# Fitting an antibody Fv to a Streptomyces SH3 domain-containing protein

This site on a Streptomyces SH3 domain-containing protein poses a mixed chemical problem. Arginines, aromatic rings and exposed backbone lie close together, so a binder must cover nonpolar surface while compensating polar groups for the water they lose. All structures and binding effects here are computed, not measured.

Target: MKIRRALATAAATAALAGGLTAAPATADTNAAAVTCNGWGTHTDVDDWDEVRWDIPRAYIRSGPYAECSSEYTLGSAALVDISCYVVNDYGRKWTYVVYHTQGYIFHGWVYDVNLTYGGSRRAC

Starting Fv: VH: QVQLVQSGAEVKKPGASVKVSCKASGYLYGDVQFHWVRQAPGQGLEWMGRINFSRPITKYAPRLQDRVTMTRDTSTSTVYMELSSLRSEDTAVYYCARDENAIIAYWGQGTTVTVSS VL: DVVMTQSPLSLPVTLGQPASISCKSSQSLVDDEGDSYLNWFQQRPGQSPRRLIYEASKRASGVPDRFSGSGSGTDFTLKISRVEAEDVGVYYCMQDLYEPNTFGQGTRLEIK

Predicted complex (target, then binder):
């Protein structure tokens, strides 16, 4: 749904990162307090996906919300192993991914809209 | 440090093609993306396109799509940009650039291409 | 294509004084996760571009803390708190949310 990217901009922003921010918290107008922990660690991967090649990057986050901190930045077309998905309190699907590079392992939540094949088909 | 070393200057006639190389020093790990950006004399910067190094997926600027080809050679850590049907307007310094965290970060020294009749 | 408009195009500055460069985009550079896609590069005379700022406000490694970036949406600013002689060059903003990626026209910073 092309509207979903526009909606996320309208729903998530209200000047969060920009010149409208009045507080050090960087202007979260739609940022309810979200829980970034407590969703579990799901490194039991059984499938794969990739970051869409028509977007510049996607983030592996500490929880299934855009407000959660980025643990790693994936480039366009990056291949990820996937485990399972959750639907967050905003009704958005996020997939737990595992990414291997240089002997390091990064894992966390990626917004399914940024994945070419829509992320995991298995509910956590 | 990441270093990108480009091939030397070229002088071409209109209608010819040019192929510029860009060799990365050091180890390339993870999914790495290269971009090509050109700068005509006294002008600003124009993005030409990008190529993923591991999987050679390309995206070209629409204005150049019919004339530009980007390729890579994993055994030599080298990317290439070829521009065909050269015109005098293609006279420029051609830069390769490599990403860091999926954002353009490191630039080669540039390759001057002169197209003159 | 996203049009990136810089002002001023020419910026003469006295050594030790602050400098400020504006960049405006024809479309919002914030994605659906709230991240900004605006970057700043410096090109010294005769040299390749060098990354200064990424994601609107993040300073690249090795860039002095006198450089700072701010802004969101369509309006962005690069500031130099105290201009030094080595800061002479052309400064470009670039957006990388949409393809083709596009640059501003450049702002030439000179010491008067």
């Amino acid at each position: 749904m092309k509207i979903r990217r526009a909606l996320a901009t309208a729903a998530a922003t209200a000047a969060l990162a920009g010149g409208l921010t009045a507080a050090p918290a960087t202007a979260d107008t739609n940022a309810a307090a979200v829980t970034c922990n407590g969703w579990g660690t799901h490194t039991d991967v059984d499938d794969w996906d990739e970051v869409r090649w028509d977007i510049p990057r996607a983030y592996i986050r500490s929880g299934p919300y855009a407000e959660c901190s980025s643990e790693y930045t994936l480039g366009s077309a990056a291949l990820v192993d996937i485990s399972c998905y959750v639907v967050n309190d905003y009704g958005r699907k996020w997939t737990y991914v595992v990414y291997h590079t240089q002997g390091y392992i990064f894992h966390g939540w990626v917004y399914d809209v940024n994945l070419t094949y829509g992320g995991s088909r298995r509910a956590c | 440090q990441v270093q990108l070393v480009q091939s030397g200057a070229e002088v071409k006639k209109p209608g010819a093609s040019v192929k510029v190389s860009c060799k990365a020093s050091g180890y390339l790990y993870g999914d790495v993306q290269f971009h090509w950006v050109r700068q005509a004399p006294g002008q600003g910067l124009e993005w030409m396109g990008r190529i993923n190094f591991s999987r050679p997926i390309t995206k070209y600027a629409p204005r150049l799509q019919d004339r530009v080809t980007m390729t890579r050679d994993t055994s030599t850590s080298t990317v290439y940009m070829e521009l065909s049907s050269l015109r005098s307007e293609d006279t420029a310094v051609y830069y390769c650039a490599r990403d860091e965290n999926a954002i353009i970060a490191y630039w080669g020294q540039g390759t001057t291409v002169t197209v003159s009749s | 294509d996203v049009v990136m408009t810089q002002s001023p195009l020419s910026l003469p500055v006295t050594l030790g004084q602050p400098a400020s460069i504006s960049c405006k985009s024809s479309q919002s550079l914030v994605d659906d996760e709230g991240d900004s896609y605006l970057n700043w590069f410096q090109q010294r005379p005769g040299q390749s571009p060098r990354r200064l700022i990424y994601e609107a406000s993040k300073r690249a490694s090795g860039v002095p803390d006198r450089f700072s970036g701010s802004g969101s949406g369509t309006d962005f600013t690069l500031k130099i708190s105290r201009v030094e002689a080595e800061d002479v060059g052309v400064y470009y903003c670039m957006q990388d949310l949409y393809e083709p990626n596009t640059f501003g026209q450049g702002t030439r910073l000179e010491i008067k």

Antibody residues carry HC (heavy chain) or LC (light chain), and unprefixed residues belong to the target. Numbering is sequential along each chain, not by an antibody scheme. Each design is built from, and compared with, the best so far: the incumbent.

## Design 1: asparagine in place of LC Tyr37

Computed binding stays about level, and the starting Fv remains the incumbent. The CDR-L1 tyrosine rests against Pro56 and Arg57, whereas asparagine hydrogen-bonds to Arg57. LC Leu97 takes up contact with Pro56, while some heavy-chain packing disappears. The gains and losses appear to cancel.

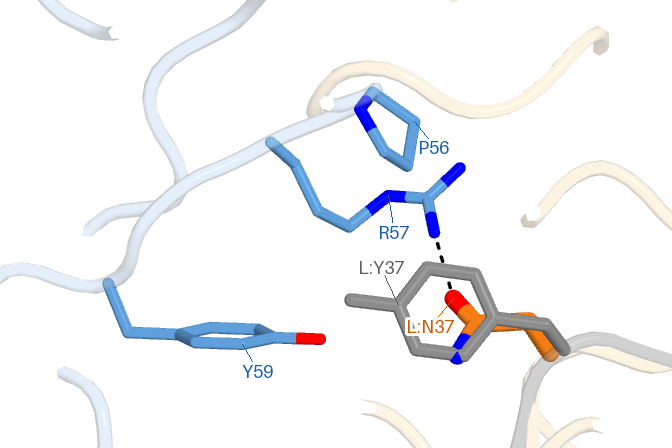
Asparagine (orange, new) in place of LC Tyr37 (gray, old), with target Pro56, Arg57 and Tyr59 in blue. In every panel, a dashed line is a polar contact in that particular model; the text goes by what most predictions agree on, which may be fewer bonds.

## Design 2: serine in place of HC Tyr29, tyrosine in place of HC Lys59

This pair scores below the incumbent. In CDR-H1, serine gives up the ring's packing on Gln102 and only grazes Thr101. The new CDR-H2 tyrosine keeps contact with Trp53 and adds a hydrogen bond to its backbone, but the pose shifts. Either change could be responsible.

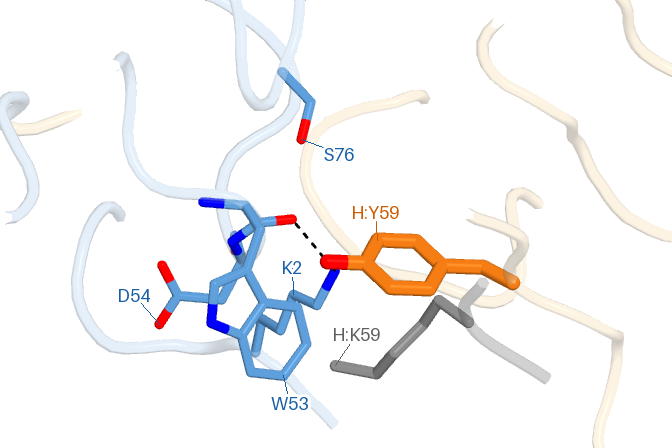
Tyrosine in place of HC Lys59, near target Trp53, Asp54 and Ser76.

## Design 3: isoleucine in place of LC Asp35

The predicted effect is negative. Both side chains lie against Tyr59, but only aspartate forms a salt bridge from CDR-L1 to Arg61. The binder moves, and heavy-chain hydrogen bonds to Tyr99 and the Trp53 backbone vanish, suggesting that this charge pair helps position the Fv.

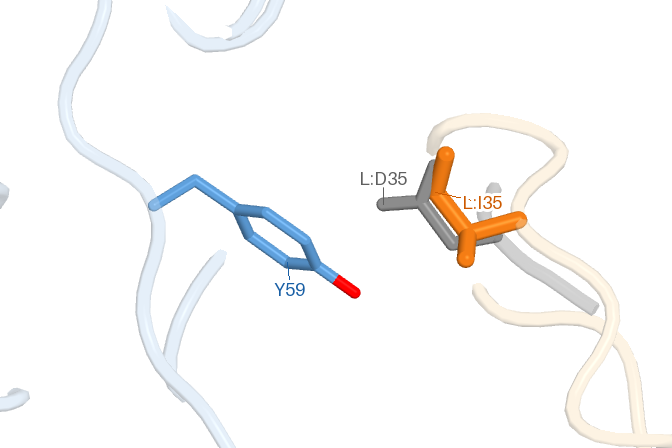
Isoleucine in place of LC Asp35 beside target Tyr59, with the old binder overlaid on the new pose.

## Design 4: arginine in place of HC Tyr27, asparagine in place of HC Tyr29

The design roughly ties with the incumbent and is not kept. Neither residue at HC 27 contacts the target steadily, and asparagine at HC 29 meets Gln102 as tyrosine does. In this background, CDR-H1 seems able to spare both rings.

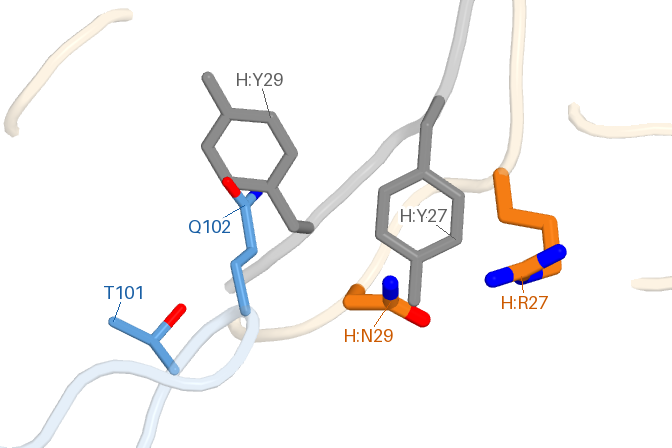
Arginine and asparagine in place of HC Tyr27 and HC Tyr29, with target Thr101 and Gln102.

## Design 5: valine in place of LC Glu33

Computed binding goes down. This CDR-L1 glutamate pairs with Arg61, hydrogen-bonds to Asn114 and lies against Ala66 and Tyr111. Valine retains only the Ala66 contact, and the pose shifts, plausibly because it offers neither the reach nor the charge.

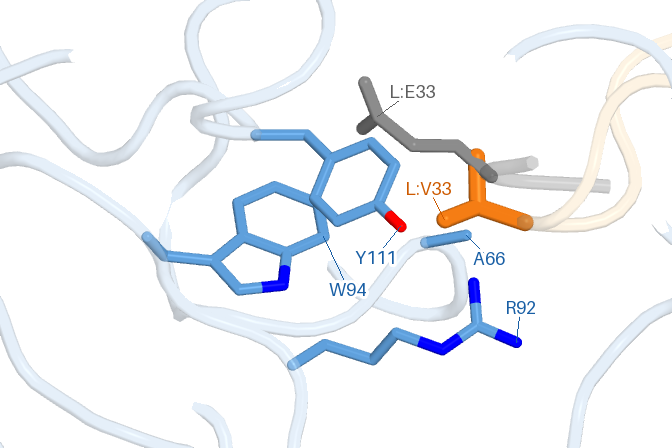
Valine in place of LC Glu33 near target Ala66 and Tyr111, with the old binder overlaid on the new pose.

## Design 6: glycine in place of HC Pro56, leucine in place of HC Ile57

The pair outperforms the incumbent in silico, and both changes carry forward. HC 56 has no steady target contact either way, and leucine leans on Trp53 as isoleucine does. HC Asn52 now packs against that indole too, while HC Arg55 leaves Leu79. A more flexible CDR-H2 may settle better around Trp53, though neither change is tested alone.

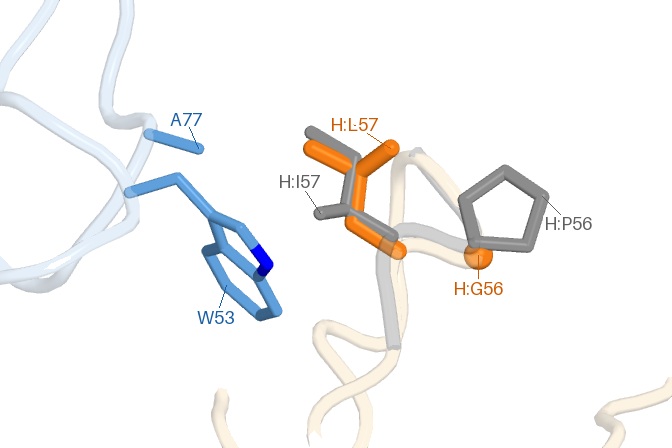
Glycine and leucine in place of HC Pro56 and HC Ile57, with target Trp53 and Ala77.

## Design 7: valine in place of HC Asp31, methionine in place of LC Asp32

This design scores far below the incumbent. Valine covers Gly75 and Ala78 and bonds to Tyr99 through its backbone, but cannot supply aspartate's side-chain hydrogen bond. Methionine settles on Val113, where LC Asp32 only brushes Arg92, Tyr111 and Val113. The added nonpolar contact apparently fails to make up for losing one or both carboxylates.

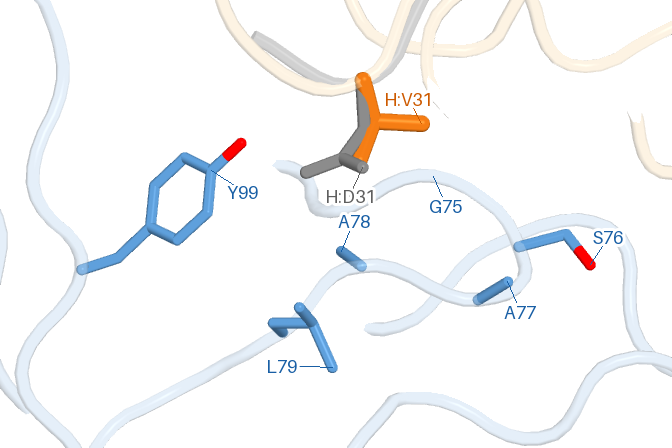
Valine in place of HC Asp31, with target Gly75, Ala78 and Tyr99.

## Design 8: valine in place of HC Ala102

Computed binding drops sharply. Alanine in CDR-H3 sits against Arg57 and hydrogen-bonds to it through the binder's backbone. Valine additionally reaches Thr73 and Gly75, but that bond is lost, as is the one from LC Glu55 to Tyr59. The branched side chain probably crowds a tight spot.

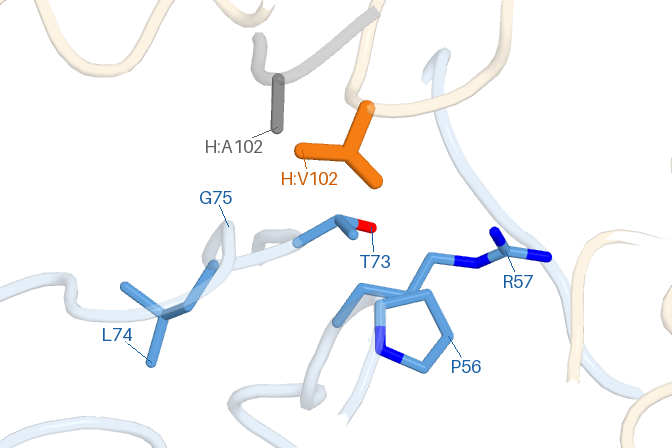
Valine in place of HC Ala102, with target Arg57, Thr73 and Gly75.

## Design 9: isoleucine in place of LC Glu33, tryptophan in place of LC Glu99

The predicted effect is strongly negative. Isoleucine preserves packing with Ala66 and Tyr111 but forfeits the polar links to Arg61 and Asn114. LC Glu55 also loses its salt bridge to Arg57. Neither residue at LC 99, in CDR-L3, contacts the target steadily, although removing another negative charge could matter indirectly.

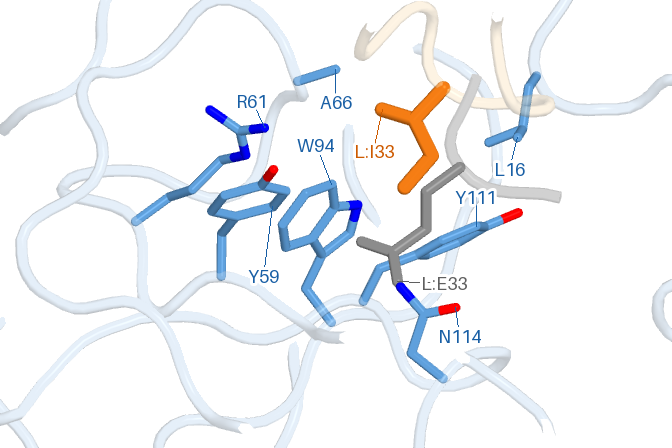
Isoleucine in place of LC Glu33, with target Arg61, Ala66, Tyr111 and Asn114.

## Design 10: glutamine in place of HC Asn52

Computed binding goes up, making this the incumbent. Both amides lie against Trp53, so the local contacts do not explain the gain. Elsewhere, HC Tyr27 meets Gln102 and HC Asp31 bonds to the Gly75 backbone. The extra methylene in CDR-H2 may help CDR-H1 seat itself.

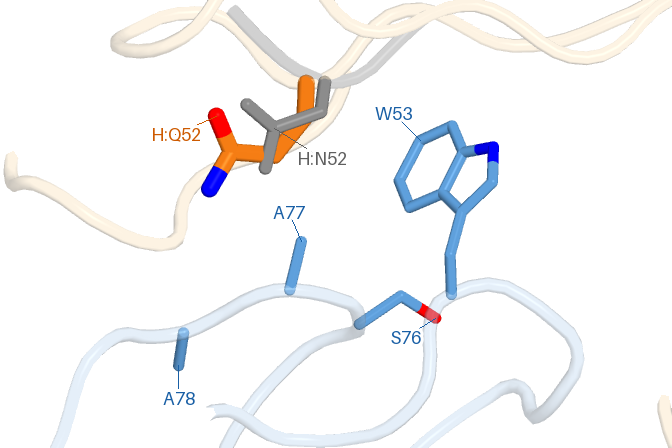
Glutamine in place of HC Asn52, with target Trp53, Ser76, Ala77 and Ala78.

## Design 11: serine in place of HC Ala102, glutamine in place of LC Glu33

Together these underperform the incumbent in silico. Serine adds hydrogen bonding to Arg57 and the Gly75 backbone. Glutamine keeps glutamate's packing but loses Arg61 and Asn114. The pose shifts, and the salt bridge between LC Glu55 and Arg57 breaks. Since glutamine nearly matches glutamate in shape, the missing charge is a likely cause, though serine may contribute.

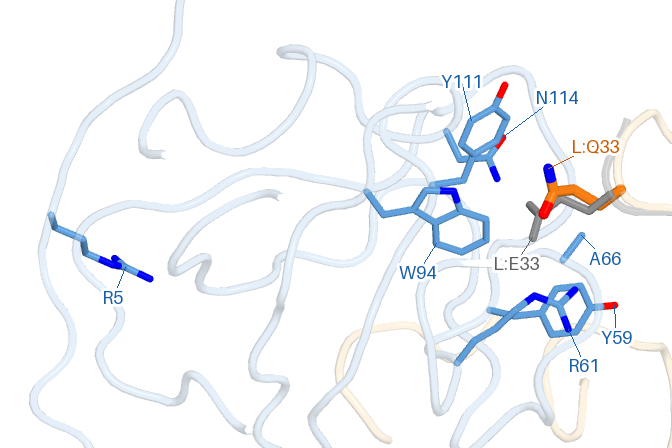
Glutamine in place of LC Glu33, with target Arg61, Ala66, Tyr111 and Asn114.

## Design 12: aspartate in place of HC Gly30, glutamine in place of LC Tyr37

This design scores above the incumbent and replaces it. Where glycine only skims Tyr99, aspartate rests on Thr101, bonds to it through the binder's backbone and hydrogen-bonds to Gln102. Nearby, HC Tyr27 gains contact with Tyr104, and HC Tyr29 with Tyr72 and Tyr104.

Glutamine trades ring packing for hydrogen bonds to Arg57 and Tyr59. These gains seem to outweigh losses such as the bond from HC Arg50 to Ser76, but the credit cannot be divided between the changes.

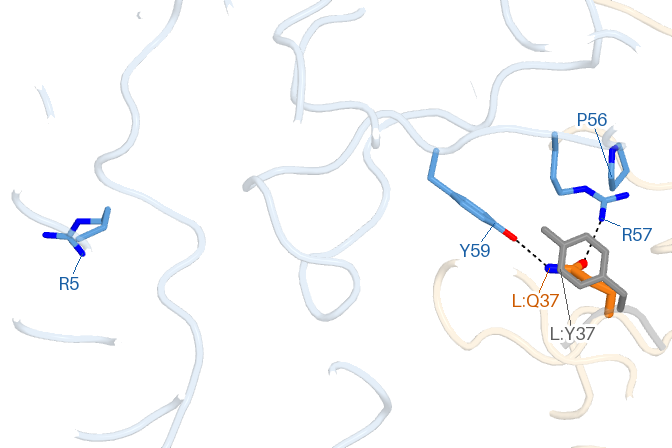
Glutamine in place of LC Tyr37, with target Pro56, Arg57 and Tyr59.

## Design 13: tyrosine in place of HC Arg50, glutamate in place of LC Asp96

Computed binding falls. Tyrosine stays against Trp53 but lacks arginine's hydrogen bond to its backbone, and neighboring HC Gln52 and HC Arg55 lose packing on Trp53 and Ala77, respectively. Glutamate in CDR-L3 preserves the Arg57 salt bridge and adds a backbone hydrogen bond. That makes disruption of CDR-H2 the likelier explanation, though it is unproven.

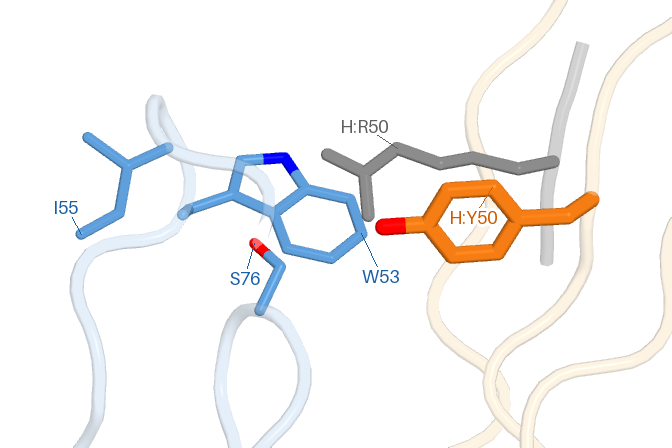
Tyrosine in place of HC Arg50, with target Trp53, Ile55 and Ser76.

## Design 14: lysine in place of HC Tyr29, valine in place of HC Gln52

In silico, the pair underperforms by a wide margin. HC Tyr29 now nestles among Tyr72, Thr101, Tyr104 and Phe106, whereas lysine offers only a hydrogen bond to Tyr72, and neighboring CDR-H1 contacts fall away. Valine still touches Trp53 but may share the blame. The ring that seems dispensable in design 4 probably matters more once it has aromatic partners.

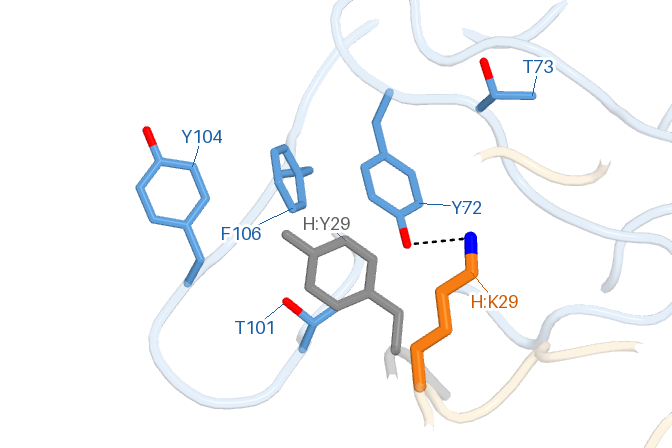
Lysine in place of HC Tyr29, with target Tyr72, Thr101, Tyr104 and Phe106.

## The resulting Fv

Design 12 is the overall best, with predicted binding far above the start. It carries aspartate in place of HC Gly30, glutamine in place of HC Asn52, glycine in place of HC Pro56, leucine in place of HC Ile57 and glutamine in place of LC Tyr37. Its interface is modelled with confidence.

Final Fv: VH: QVQLVQSGAEVKKPGASVKVSCKASGYLYDDVQFHWVRQAPGQGLEWMGRIQFSRGLTKYAPRLQDRVTMTRDTSTSTVYMELSSLRSEDTAVYYCARDENAIIAYWGQGTTVTVSS VL: DVVMTQSPLSLPVTLGQPASISCKSSQSLVDDEGDSQLNWFQQRPGQSPRRLIYEASKRASGVPDRFSGSGSGTDFTLKISRVEAEDVGVYYCMQDLYEPNTFGQGTRLEIK

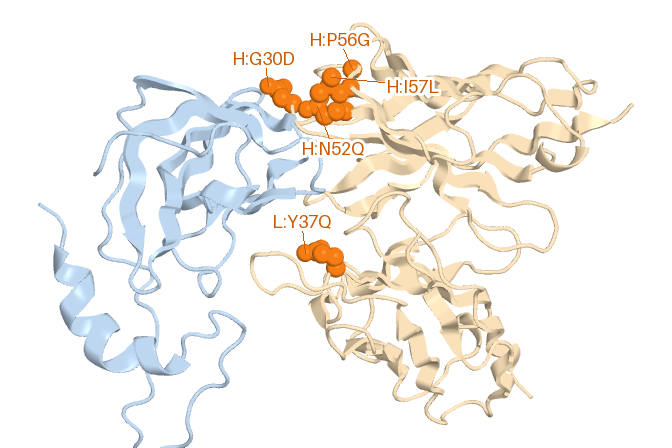
The final complex, with the target pale blue, the binder pale orange and side chains that differ from the start as orange spheres.

## What this target wants from a binder

Around the target's arginines, the predictions favor acidic and polar partners: LC Glu33 and LC Asp35 for Arg61, and LC Asp96 and LC Gln37 for Arg57. They also favor a small residue, HC Ala102, beside Arg57.

At Trp53, the preferred CDR-H2 combines packing from HC Gln52, HC Leu57 and HC Lys59 with a hydrogen bond from HC Arg50 to the target backbone, while HC Arg55 pairs with Glu50. In CDR-H1, the favored arrangement sets the rings of HC Tyr27 and HC Tyr29 on the patch around Tyr104, with HC Asp30 and HC Asp31 supplying hydrogen bonds. Several of these preferences rest on paired changes or modelled contacts alone.

The predictions argue against neutralizing the partners of Arg61, adding branched bulk at HC 102, or trading well-placed polar groups for hydrophobic contact.